# Substitutions in a nanobody against a BolA-like protein

The target was a BolA-like protein from Debaryomycetaceae.

Target sequence: MSNPSTIIKSSDAPGPIEESIVEKLVNNLNPSYLKIANDSSKHAHHAGIRGATNVTESHFRIEVISNEFEGKNMPTRHRLIYSLLDDELKNKGVHALQMKTKTETESKK

Starting nanobody (VHH, numbered sequentially): QVQLQESGGGLVQAGGSLRLSCAASGSVTFINDAGWYRQAPGKQRELLASISETDKTNYADSVKDRFTISRDNAKNTVYLQINSLKPEDTAVYYCNSILLLEEAVIARYWGQGTQVTVSS

Folding the sequences together gives this model.
Amino acid sequence: MSNPSTIIKSSDAPGPIEESIVEKLVNNLNPSYLKIANDSSKHAHHAGIRGATNVTESHFRIEVISNEFEGKNMPTRHRLIYSLLDDELKNKGVHALQMKTKTETESKK
Amino acid sequence: QVQLQESGGGLVQAGGSLRLSCAASGSVTFINDAGWYRQAPGKQRELLASISETDKTNYADSVKDRFTISRDNAKNTVYLQINSLKPEDTAVYYCNSILLLEEAVIARYWGQGTQVTVSS
């Protein structure tokens, strides 16, 4: 029986990099909750965006509730997400990703 | 403030060696991926060497066998050993790293660069 999930995207018309992030997280973490926000306009002048060609889909925040995080400490969860989004972070110009990760048990309090 | 800072550049005679360092400072948990690049005046920036989170390395053919990238996670530092230097290696050398920060942020940073000048 599939688990209904809540997916909240940054807008009604998110760009291709956001869609790729969402697809990878959904397919690999089967989250009960995923929220993604595009913060690129807030960070266009940030020192970390030296010479970037991607200024519209460069900064994201995600909130992910998934039981795939069971038994994993925070650095391990963050490295898992890093490995899933390798192409976006290395090749597609995502310069920063802020993460909140919880198991379903953690999300209840 | 999170920063990458290169050091170890300078003037060296052809055939010599230098060890470049790239230290991550600030609220950094660890270095995910890192690379060394160089840019000579009037040329495009070129990737020389990279090292992954799992210590897998890759090198440009032009520097293979002369350059070695390594990492010391305890010091949040990436190194480039550059041997058998030629005048053609004269450039500004930059490091670039993807860092995991203490605030649960993964972000890419560039250093300011360090000049390497190889005299004949």

All structures and binding outcomes here were predicted by computation, and none was measured.

## 1. L100P

L100P, in CDR3, ranked far lower than the starting design, which served as the first reference. The leucine had rested against H78 on a target helix, and with proline the nanobody could not be placed reliably. Proline has a shorter reach and restricts the backbone, so it may have both removed the contact and distorted the loop.

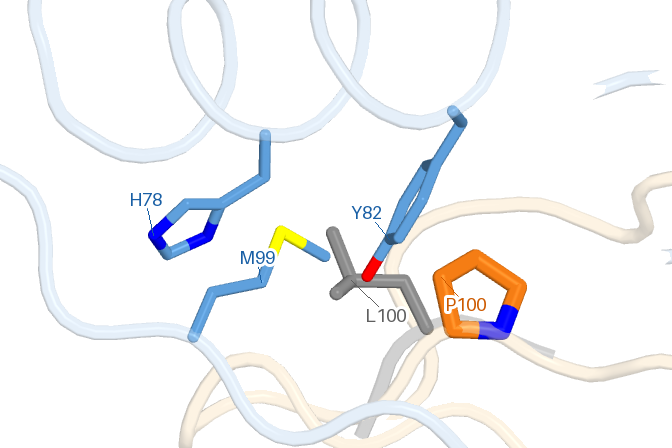
L100P near target H78, Y82 and M99, with the old side chain gray, the new one orange and target residues blue. Here and below, any dashes link polar atoms that lie close in one sampled model; the discussion ignores those that don't recur across predictions.

## 2. E103R/V105P/I106V

The CDR3 variant E103R/V105P/I106V ranked well below the reference and gave no dependable binding mode. Binder E103 had only grazed target Q98, while V105 lay against it. Binder I106 had contacted target Y82, L89 and M99 and formed a backbone hydrogen bond with strand residue L97. A proline next door could have disturbed this strand pairing, but its effect was not separated from the charge reversal or the smaller valine.

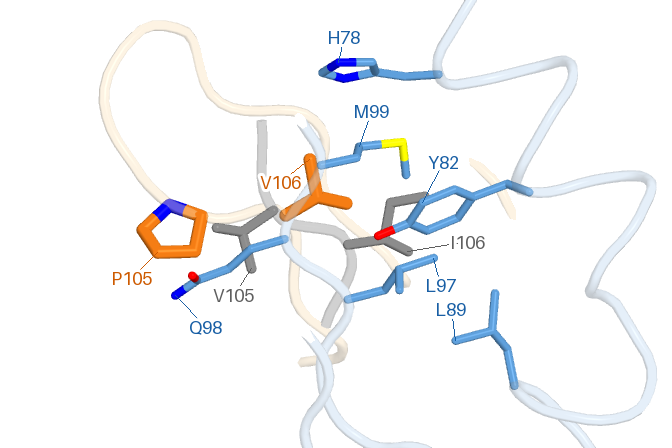
I106V and V105P beside target H78, Y82, L89, L97, Q98 and M99.

## 3. E53Q/I106Y

With E53Q/I106Y the ranking fell sharply. Binder E53, in CDR2, had made only marginal contact with target R79 and Y82, whereas I106 sat among largely hydrophobic target side chains. No convincing complex emerged. Tyrosine may have been too large and polar for the isoleucine's place, although E53Q could also have contributed.

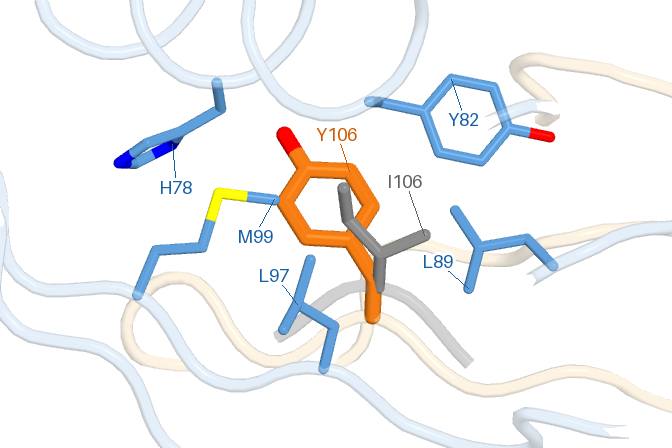
I106Y among target H78, Y82, L89, L97 and M99.

## 4. E53M/R108W

E53M/R108W ranked higher and became the reference. Methionine settled against target R79 and Y82, which the glutamate had scarcely reached. A flexible, nonpolar chain plausibly suited the arginine's aliphatic stem and the tyrosine ring.

In CDR3, W108 kept the arginine's hydrogen bonds to the backbone of target L89 and H95, bonded further to H95, and added packing against L89, K90 and H95. A close approach of like charges, binder D33 and target D86, also disappeared. The gain could not be assigned to either substitution alone.

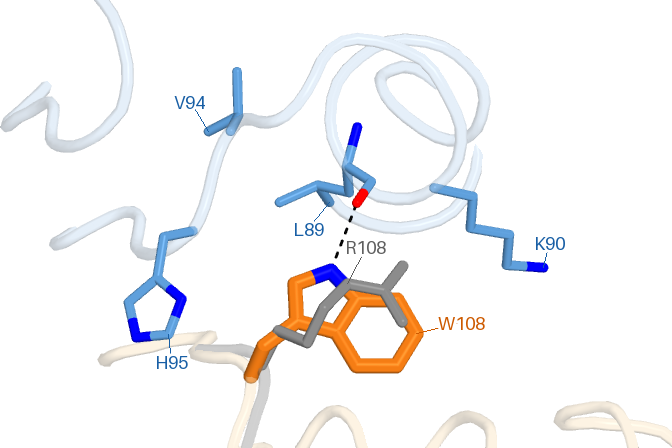
R108W beside target L89, K90, V94 and H95.

## 5. A107F

A107F ranked far lower than the new reference. The CDR3 alanine had fitted against target A96, between two binder residues that hydrogen-bonded to the target backbone. The variant had no reliable placement, suggesting that the closely paired chains left too little room for a phenyl ring.

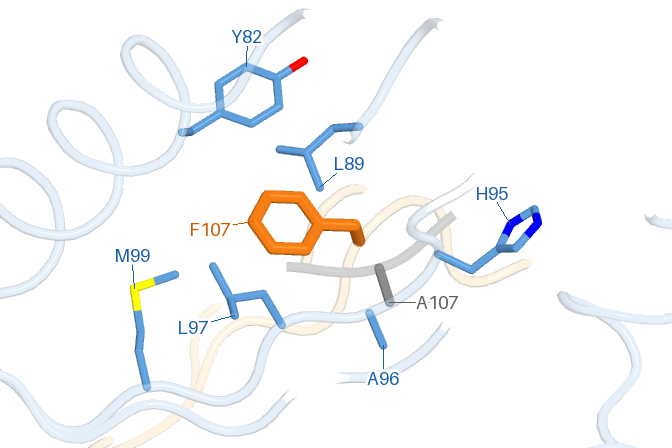
A107F with target A96 and nearby Y82, L89, H95, L97 and M99.

## 6. T29I

T29I, in CDR1, ranked about level with the reference and was not kept. Threonine had touched target P75, while isoleucine found no consistent partner. That contact therefore appeared to contribute little.

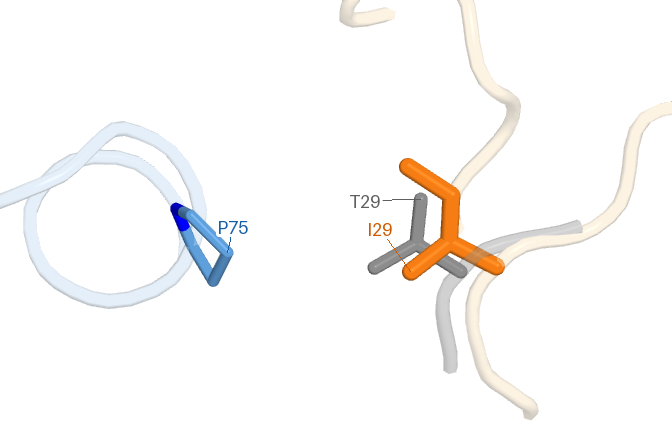
T29I near target P75.

## 7. M53L

The ranking was essentially unchanged by M53L, so methionine stayed. Leucine lay against the same target residues, R79 and Y82. This patch of helix seemed to accept either nonpolar chain, with no particular need for sulfur.

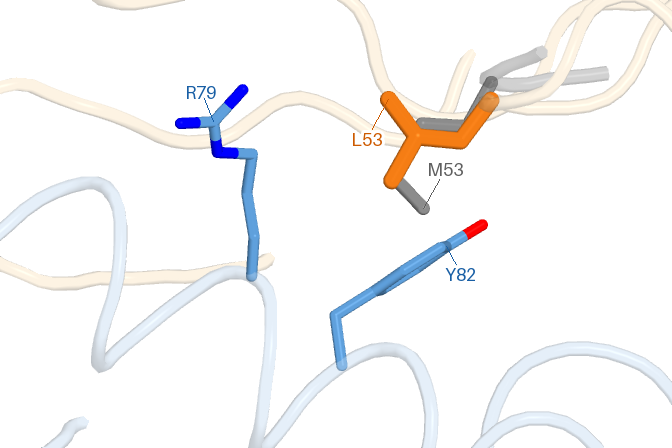
M53L beside target R79 and Y82.

## 8. N32D

The CDR1 substitution N32D ranked much lower. Asparagine had leaned on target Y82, and with aspartate the predicted complex became uncertain. The two residues are nearly the same size, which pointed to charge. A carboxylate is costly to bury against an aromatic ring, and this one also adjoined the binder's own D33.

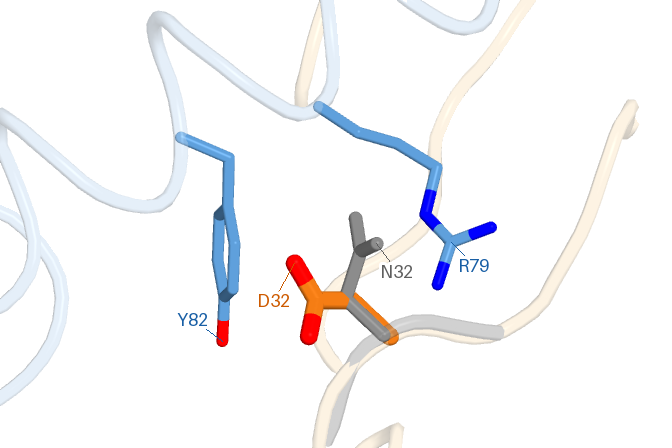
N32D near target R79 and Y82, with the variant overlaid on the earlier design's pose.

## 9. I98F/I106V

I98F/I106V ranked far below the reference, with no trustworthy docking arrangement. Both CDR3 isoleucines had contacted target Y82 and L89, and I106 also reached M99. Enlarging one while shortening the other may have spoiled their shared hydrophobic fit, though neither substitution was tested alone.

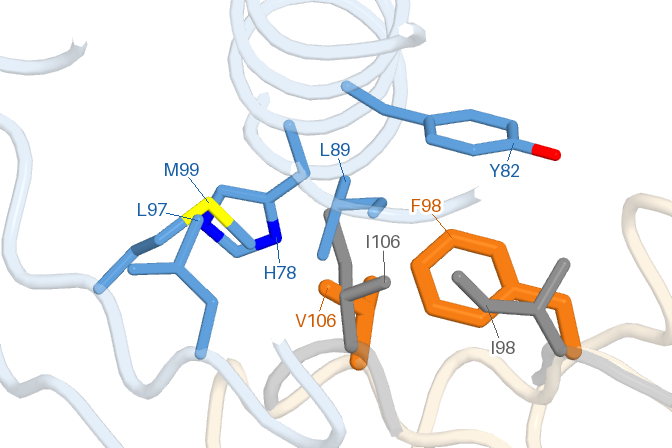
I98F and I106V among target H78, Y82, L89, L97 and M99.

## 10. N32F/L100V

A much lower rank followed N32F/L100V. Binder N32 had contacted target Y82 and binder L100 had contacted H78, but neither replacement held a steady contact. The nanobody shifted, separating its I98 from target L89 and its W108 from target K90. This variant alone could not show which substitution was responsible.

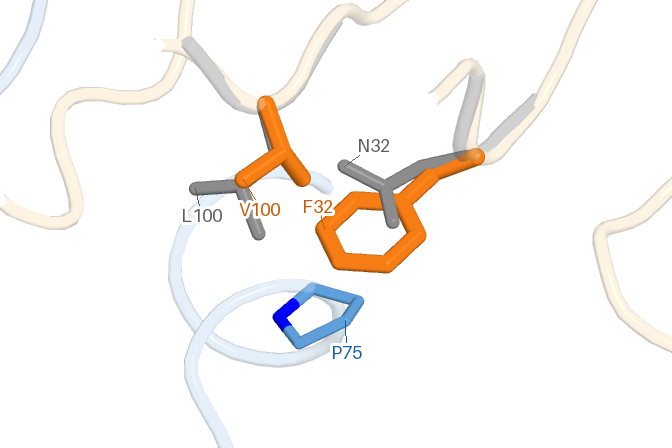
N32F and L100V with target P75, the old binder overlaid on the new pose.

## 11. A104Y

A104Y ranked far lower. The CDR3 alanine had bonded through its backbone to the backbone of target M99, and with tyrosine no well-defined complex was predicted. Tyrosine can make the same backbone bond, so the contacts did not explain the loss. Its bulk may have been awkward for the loop in this background.

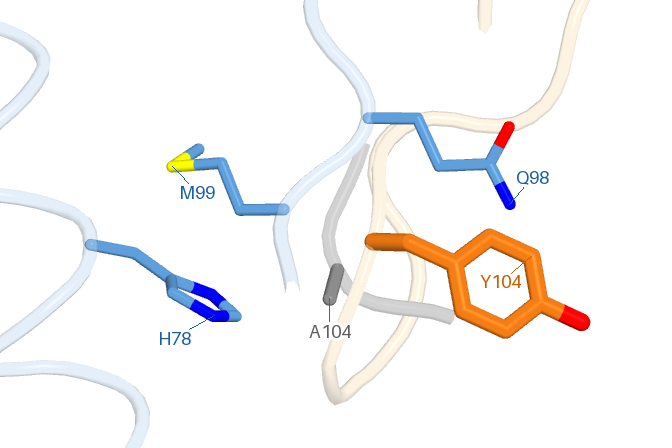
A104Y near target H78, Q98 and M99.

## 12. A104V/W108V

A104V/W108V also ranked far lower and could not be positioned with confidence. The substitutions lay at opposite ends of the paired CDR3 stretch, where A104 had bonded to target M99 and W108 had engaged L89, K90 and H95. Valine at 108 could offer neither tryptophan's broad surface nor its side-chain hydrogen bond to the L89 backbone. That was a plausible cost, but A104V may have added its own.

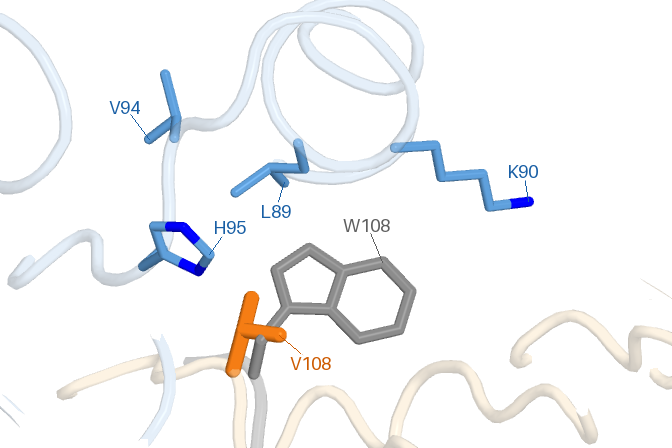
W108V beside target L89, K90, V94 and H95.

## 13. N32F

On its own, N32F ranked higher and was carried forward with E53M/R108W. Phenylalanine covered target R79 as well as Y82, and binder I106 gained packing against target L97. A larger nonpolar side chain seemed to suit this helix face. Because variant 10 came from the same reference, the comparison implicated L100V in that drop, at least alongside F32. Valine may have been too short to reach target H78.

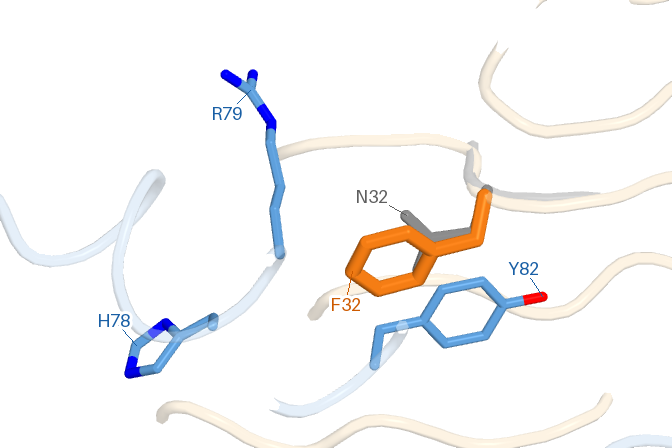
N32F beside target H78, R79 and Y82.

## 14. F30W/V105G/I106L

Against the updated reference, F30W/V105G/I106L ranked much lower. In CDR1, tryptophan only brushed target R79, where phenylalanine had packed. Glycine at binder position 105 gave up most of the contact with target Q98 and probably loosened the loop. Binder L106 kept the backbone bond to target L97 but lost L89. Contact thinned at all three sites, and new packing between binder D33 and target Y82 evidently did not compensate.

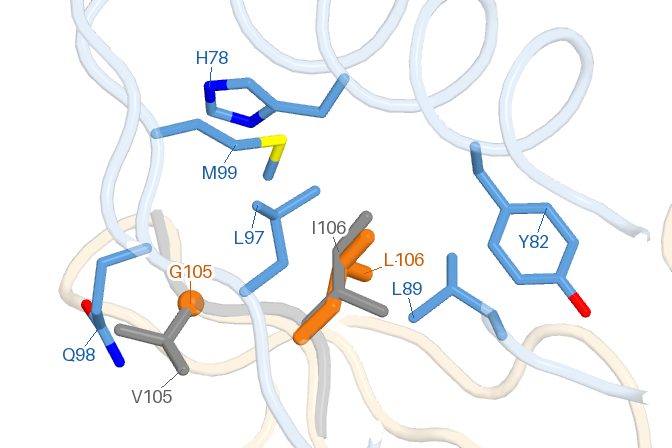
I106L and V105G with target H78, Y82, L89, L97, Q98 and M99.

## 15. I98V/A104Y

I98V/A104Y ranked lower than the reference. This time binder Y104 was accommodated, keeping the backbone bond to target M99 and reaching M74 and H78, while V98 still touched target Y82. Binder F32 and D33 gained packing with target H78 and Y82, respectively. However, binder I106 lost its packing with L97, and W108 its packing with L89. The added contacts may have come at the expense of a more valuable fit along CDR3.

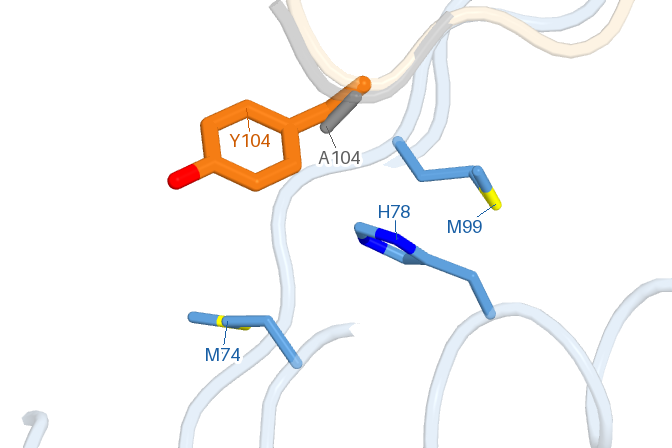
A104Y beside target M74, H78 and M99.

## 16. T29L/F32L/W108R

T29L/F32L/W108R ranked higher and replaced the reference. Binder L29 only skimmed target P75, and L32 preserved the contacts with R79 and Y82, so an aromatic ring was not required there. The restored R108 gave up tryptophan's packing, but kept the bonds to target H95 and hydrogen-bonded to the backbone of both L89 and K90. Arginine's guanidinium group is well suited to such carbonyl oxygens at the end of a helix.

Elsewhere, binder D33 gained packing with target Y82, and binder L100 with target P75. No single substitution could be credited.

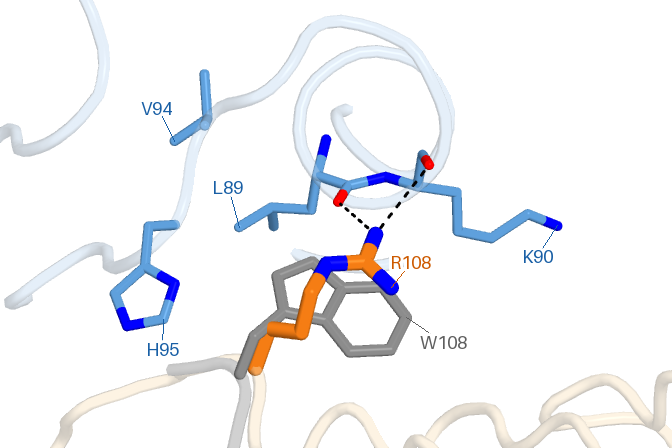
W108R beside target L89, K90, V94 and H95.

## 17. M53I

M53I ranked lower and was not kept. Isoleucine still contacted target R79 and Y82, so the contact partners did not account for the difference. Since leucine had been tolerated in an earlier background, branching close to the backbone may have been the drawback.

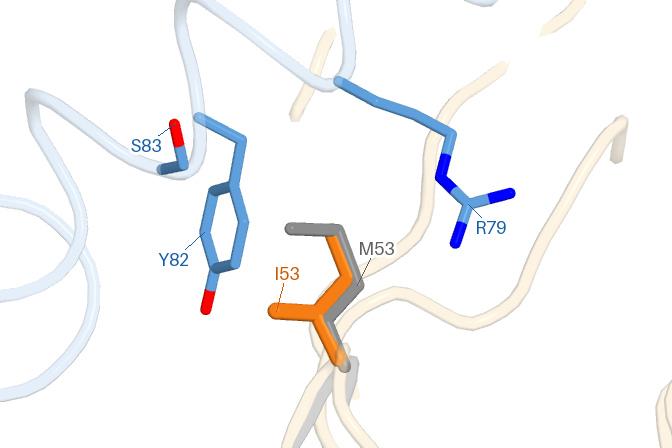
M53I near target R79, Y82 and S83.

## The resulting design

Variant 16 was the best overall and ranked far higher than the starting nanobody, with a confidently predicted interface. Its net substitutions were T29L/N32L/E53M, as position 108 had returned to arginine.

Final sequence: QVQLQESGGGLVQAGGSLRLSCAASGSVLFILDAGWYRQAPGKQRELLASISMTDKTNYADSVKDRFTISRDNAKNTVYLQINSLKPEDTAVYYCNSILLLEEAVIARYWGQGTQVTVSS

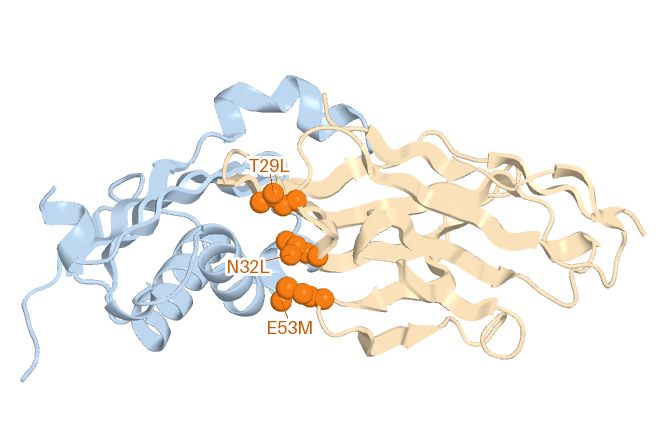
The final complex, with the target pale blue, the binder pale orange and side chains that differ from the start as orange spheres.

## What the predictions favored

The predictions favored a CDR3 running alongside the target strand, with binder residues 104, 106 and 108 bonded backbone to backbone with target M99, L97 and H95. The preferred side chains were small alanines at 104 and 107, valine at 105 against target Q98, and isoleucines at 98 and 106 against Y82 and L89. Binder L100 covered target P75 and H78. Position 108 did well with a large hydrogen-bond donor, either arginine or tryptophan.

On the target helix, R79 and Y82 favored nonpolar cover from leucine or phenylalanine at binder position 32 and methionine or leucine at 53. Binder F30 lay against target P75 and R79, while D33 supplied a hydrogen bond to Y82 and a salt bridge to K90. Framework W110 contacted target R50, and binder position 29 seemed to matter little.

The single substitutions to avoid were proline at 100, aspartate at 32, aromatic bulk at 104 or 107 and, less severely, isoleucine at 53. Valine at 100 was also implicated. Every variant that altered binder I98, V105 or I106 ranked lower, although these were only tested in combinations. Overall, the predictions favored preserving the close CDR3 fit while extending nonpolar contact from CDR1 and CDR2 over the target helix.